The binder covered a patch of a lipocalin-like protein from Streptosporangiales where a long loop runs beside several strands. That surface offers a mixture of nonpolar side chains, charged groups and exposed backbone.

Target sequence: MTGVTGSWVHSFEEDTETTAVYRAAGHPFPVSRRLRRELEFRPDGTFVERGPGPDDWPRETRGRWASPEPGRVDVTFPDRPEAPTRITVVSVEPGVLTIAK

The starting design was a helical minibinder of 92 residues: SKQIEEDIKMVRDLMRLARKEKDKDLHIDLYVIERGYVLQGKTAEEAQERFFRELGGIDEPEKKVKKLKKKFGSKDAERFLRILEKVKKKLQ

Nothing here rests on a binding experiment, and every structure and effect is a prediction. Each step added mutations to the best binder so far, called the reference, and was judged against it.

At the start, binder R19, K24 and H27 gathered around target W57. Along the binder's second helix, Y31 lay against target L35 and P58, while D29 and R35 formed salt bridges with target R33 and E38, respectively. The third helix covered target V31 with binder R50, F51, E54 and L55.

Step 1, A18D+F51A, was predicted to be severely damaging, and the variant could not be placed on the target with confidence. Binder F51 had rested against target V31 and R33, whereas A18 only grazed target W57. Removing the ring probably emptied a nonpolar contact, though a new charge near the tryptophan may also have hurt.

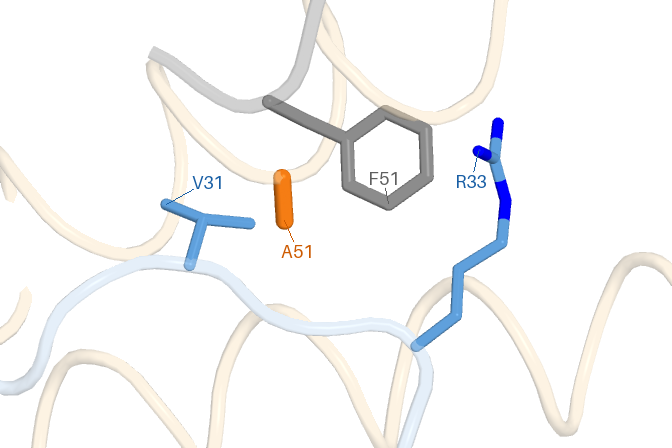
F51A beside target V31 and R33, with the variant overlaid on the earlier pose, the old side chain gray, the new one orange and target residues blue. Dashes in these pictures mark polar contacts in a single prediction; the text goes by what most predictions agree on, which may be fewer bonds.

In step 2, H27A+P61F was predicted to be advantageous and became the reference. Binder H27 had touched target W57 and P58, and alanine kept only the tryptophan. Meanwhile, binder I28 reached target L35, and binder R19 and Y31 gained hydrogen bonds to the backbone of target P58 and G51, respectively. The smaller side chain may have let its neighbors settle closer. Position 61 had no lasting target contact, but an indirect contribution could not be excluded.

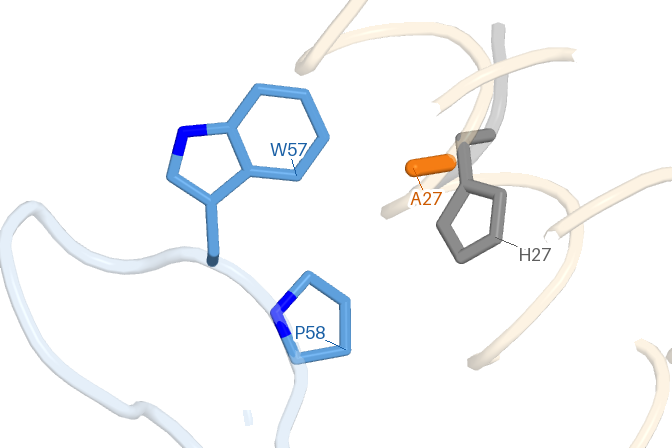
H27A with target W57 and P58.

D29T+E54F, in step 3, came out as damaging in the prediction. Threonine could not replace the salt bridge from binder D29 to target R33, and binder R35 lost its packing against target R50. Phenylalanine at 54 touched target V31 just as glutamate had. The missing charge pair seems the likelier cause.

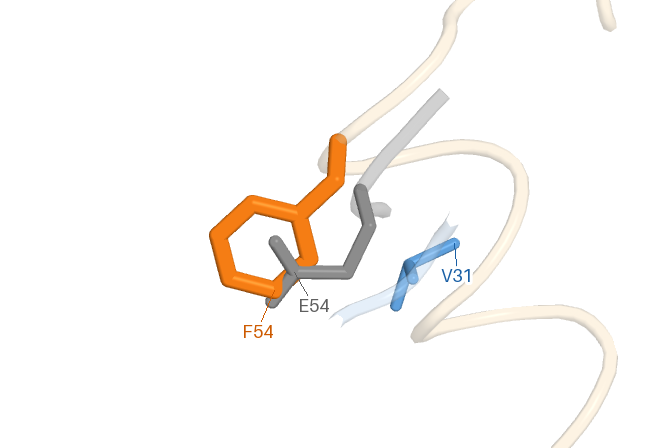
E54F next to target V31.

Step 4 brought D23E+L39F, which was predicted to be tolerated and left the reference unchanged. Binder position 23 skimmed target W57 with either acid. Phenylalanine at 39 kept leucine's contacts with target V9 and E38 and added A25, but the main-chain hydrogen bond to target G26 disappeared, as did the bond from binder Q40 to target H27. Extra packing may have offset the lost bonds.

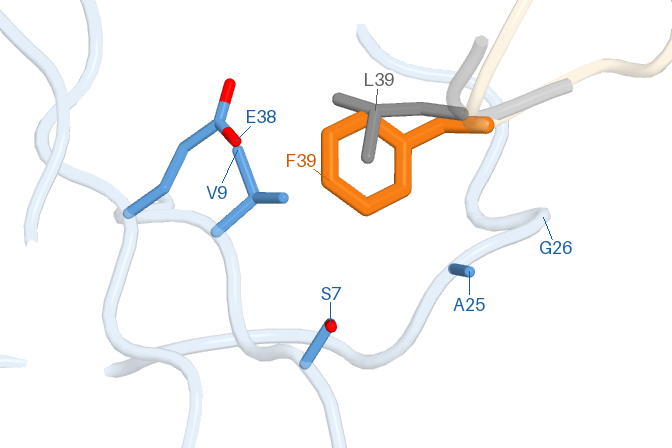
L39F among target V9, A25, G26 and E38.

For step 5, R19N+K22R+K24E+L55F, the predicted effect was heavily damaging. Binder positions 19 and 24 still touched target W57 but lost their hydrogen bonds to the backbone of target P58 and D55. Long basic side chains can lie along an aromatic ring and still donate a bond at the tip, whereas asparagine is short and glutamate is no donor. Arginine at 22 made no stable contact. Phenylalanine at 55 stayed against target V31, S32 and R33 but lost the main-chain bond to R33, and binder Y31 let go of target G51. The harm could not be assigned to one mutation.

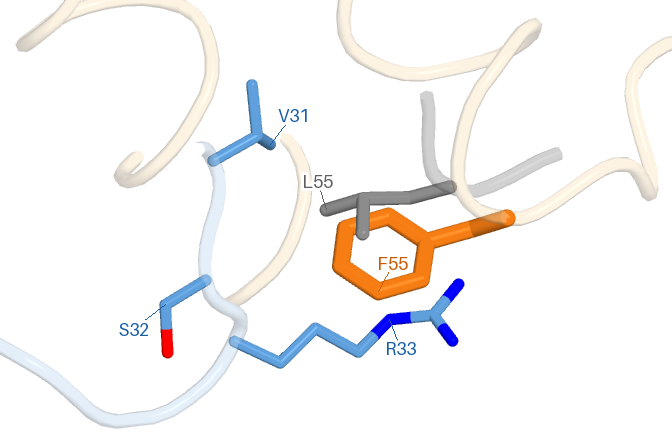
L55F alongside target V31, S32 and R33.

R12E+I28L+L39F+L55E followed in step 6 and was predicted to be very damaging. Glutamate at 12 gave up a faint contact with target E60, while binder positions 28 and 39 kept their partners. Glutamate at 55 lost target S32 and the main-chain bond to target R33, and the bond from binder Y31 to target G51 also went. Since L39F had been tolerated in step 4, a charge replacing leucine beside target V31 is a more plausible suspect.

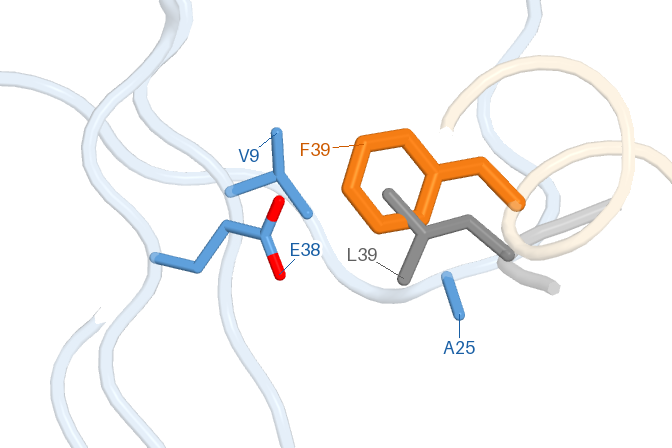
L39F near target V9, A25 and E38.

Step 7 combined Q40K+Q48A+D76Y+E85K, a set predicted to be advantageous and carried forward. Only binder position 40 touched the target. Glutamine had bonded to the backbone of target H27, while lysine lay against target A25 and bonded to its backbone instead. Binder L39 lost its hold on target V9 and G26. A flexible amine suits a loop with exposed carbonyls, but the three mutations away from the interface may have shared in the gain.

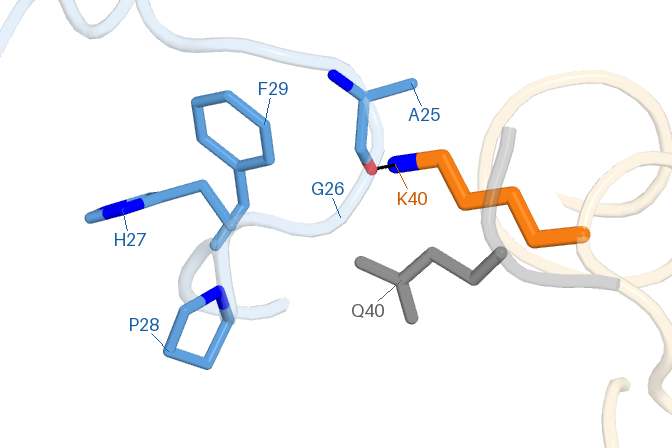
Q40K along the target loop from A25 to F29.

Strongly damaging was the prediction for V32W+L55I in step 8. Binder V32 had only brushed target S32 and L35. Tryptophan bonded to the backbone of target S32 and leaned on R33 and L35, and binder I28 also reached target R33. However, isoleucine at 55 lacked the main-chain bond to target R33, and binder R50 came away from target V31. The bulky ring or the differently branched isoleucine may have disturbed the third helix despite the added contacts.

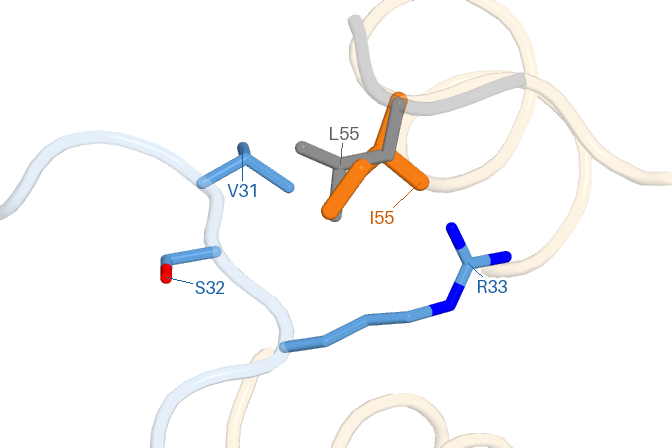
L55I with target V31, S32 and R33.

Step 9, R35K+K40E, was predicted to be highly damaging. Lysine at 35 preserved the salt bridge to target E38, but remained near the positive charge of target R50 without arginine's packing against it. Glutamate at 40 lost target A25 altogether, as might be expected of an acid facing backbone carbonyls. Gains from binder Y31 to target E38 and from binder F51 to target V31 did not compensate.

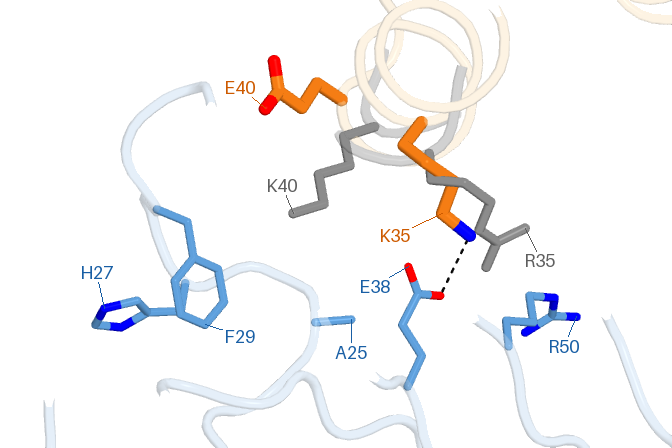
R35K and K40E with target A25, H27, F29, E38 and R50.

In step 10, the prediction for K22G+Y37M was advantageous, making this variant the reference. Binder position 22 remained at the fringe of target W57, and methionine at 37 dropped tyrosine's slight contact with target V31. The gains lay elsewhere: binder K40 added bonds to the backbone of target G26 and H27, and binder F51 settled against target V31. Glycine may have eased the binder's loop, but the mutated residues' own contacts did not explain the improvement.

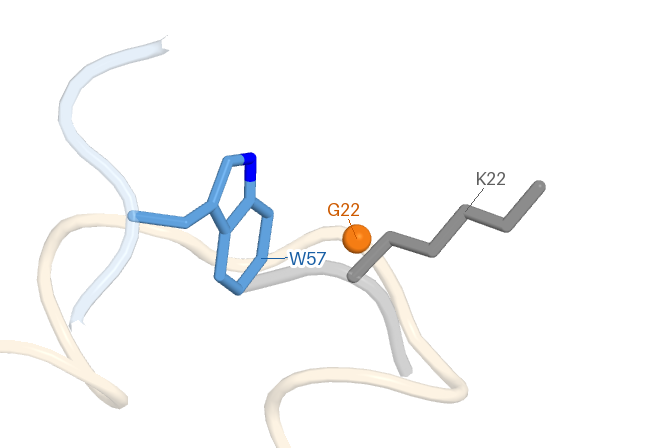
K22G near target W57.

A27Y+I28Y+D29K+F51Y made up step 11 and was predicted to be deeply damaging. Tyrosine at 27 added contact with target P58, and tyrosine at 28 bonded to the backbone of target R33 but left P58. Lysine at 29 forfeited the salt bridge to target R33, and tyrosine at 51 kept just a trace of contact with target V31. Binder R19, Y31 and K40 lost bonds to the target backbone, suggesting that added bulk and the reversed charge had shifted the binder.

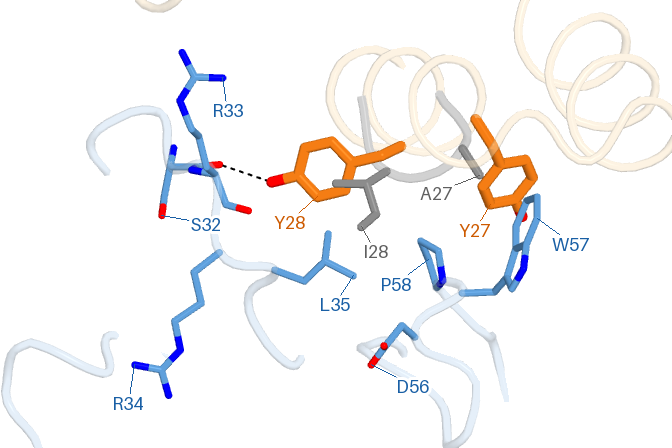
I28Y and A27Y among target R33, L35, W57 and P58.

With K24G+E54I in step 12, the prediction was sharply damaging and no reliable binding arrangement emerged. Binder K24 had lain along target W57 and bonded to the backbone of target D55. Glycine offers no side chain for either job and also tends to weaken helices. Replacing binder E54, which had touched target V31, may have contributed too.

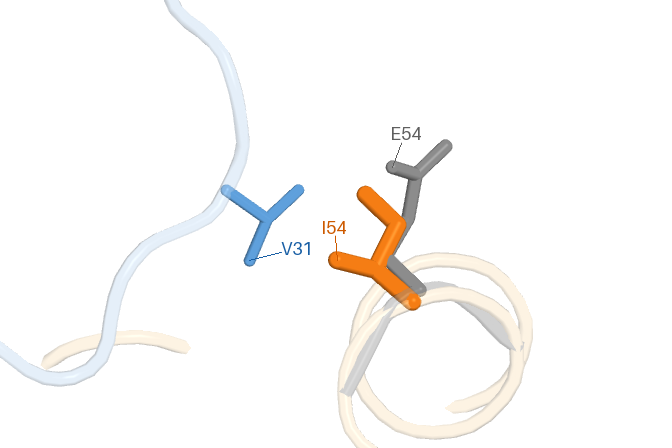
E54I beside target V31, with the variant superimposed on the earlier pose.

Step 13, I28L+R35H+R50W+F51S, was predicted to be badly damaging. Leucine at 28 lost target P58. Histidine at 35 touched target R36 but reduced the salt bridge with target E38 to a hydrogen bond. Tryptophan at binder position 50 stayed on target V31 without arginine's bond to the backbone of target F29, and serine at 51 hardly reached the target. Binder D25 gained a salt bridge with target R33, but binder Y31 and K40 lost backbone partners, and binder R12 approached the like charge of target R50. Any of these losses could have mattered.

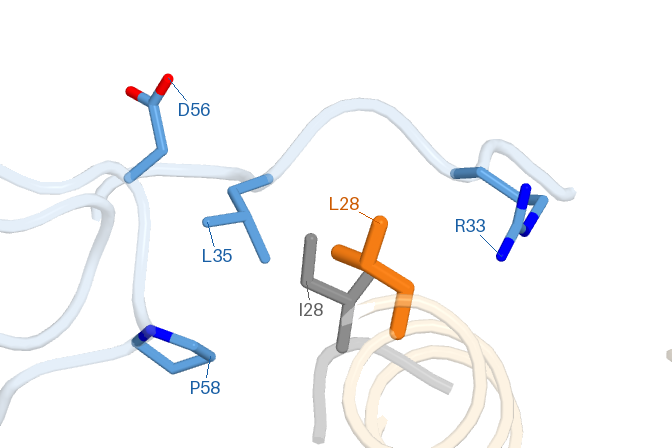
I28L with target R33, L35, D56 and P58.

The G22S+D23L pair of step 14 was tolerated in the prediction, so the reference stood. Both binder loop positions only grazed target W57 before and after, though binder I28 lost contact with target L35. These peripheral side chains appeared to matter little to the interface.

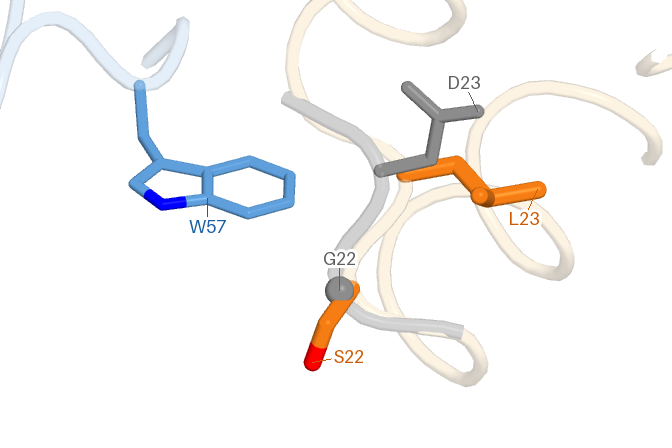
G22S and D23L near target W57.

In step 15, K24F+Y31L was predicted to be severely damaging. Phenylalanine at 24 held neither target W57 nor D55. Leucine at 31 kept target L35 and P58 and added W57, but had no hydroxyl for the backbone of target G51. Binder M15 and I28 moved onto target W57, with I28 leaving target L35 and P58, and binder R19 traded its bond to target P58 for a salt bridge with target D55. The rearrangement seemed a poor substitute for the original hydrogen bonds.

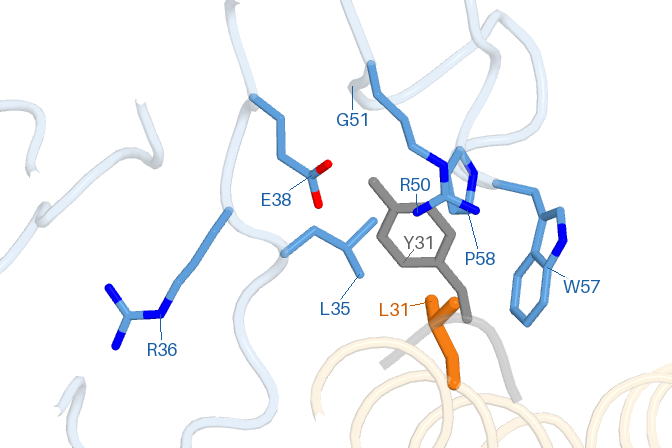
Y31L among target L35, G51, W57 and P58.

Step 16, D29R+Y31F, gave a strongly damaging prediction. Arginine at 29 put a positive charge beside target R33 where the salt bridge had been, and binder L55 and G56 lost their main-chain bonds to that residue. Phenylalanine at 31 touched target L35, G51 and P58 but could not bond to G51. Repulsion and the missing hydroxyl were both plausible causes.

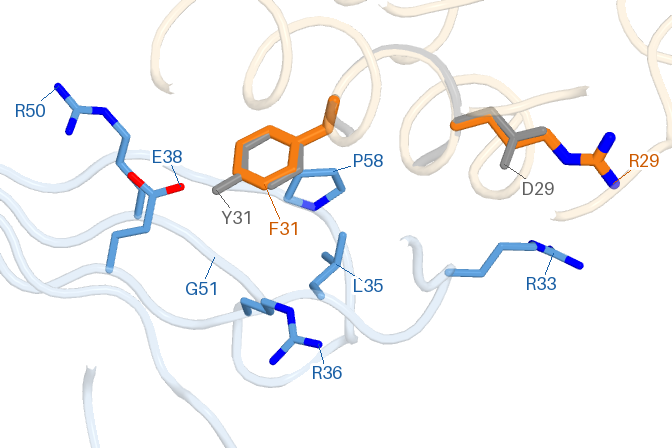
Y31F and D29R with target R33, L35, G51 and P58.

The best design overall came from step 10 and carried K22G+H27A+Y37M+Q40K+Q48A+P61F+D76Y+E85K. It was predicted to be far better than the start, with a confidently modelled interface.

Final sequence: SKQIEEDIKMVRDLMRLARKEGDKDLAIDLYVIERGMVLKGKTAEEAAERFFRELGGIDEFEKKVKKLKKKFGSKYAERFLRILKKVKKKLQ

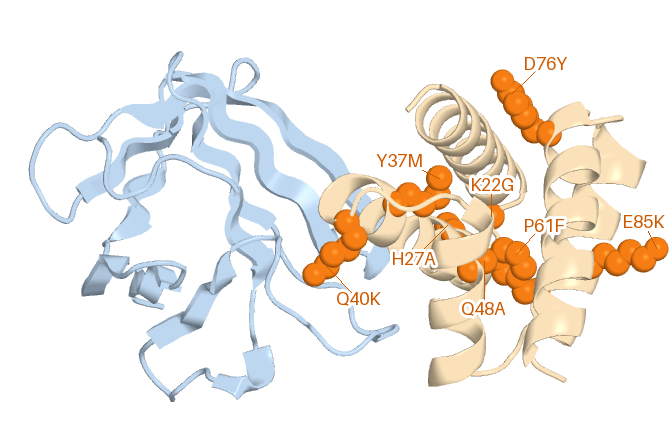
The final complex, with the target pale blue, the binder pale orange and side chains that differ from the start shown as orange spheres.

Because mutations always came in groups, the preferences of single positions remain inferences. Around target W57 and P58, the predictions favor long basic side chains at binder 19 and 24 that both pack and bond to backbone, with a small residue at 27 and isoleucine at 28. They favor an acid at binder 29 for target R33, tyrosine at 31 for target L35, P58 and the G51 backbone, arginine at 35 for target E38, and lysine at 40 for the backbone of target A25 to H27. Over target V31, they favor binder R50, F51, E54 and L55, with the main chain of binder 55 and 56 bonded to target R33.

Binder positions 22, 23 and 39 showed some latitude. The changes the predictions argue against are a positive charge at binder 29, an acid at 24, 40 or 55, loss of the hydroxyl at 31, a small or more polar residue at 51, and extra bulk that gains contacts at the cost of existing backbone hydrogen bonds.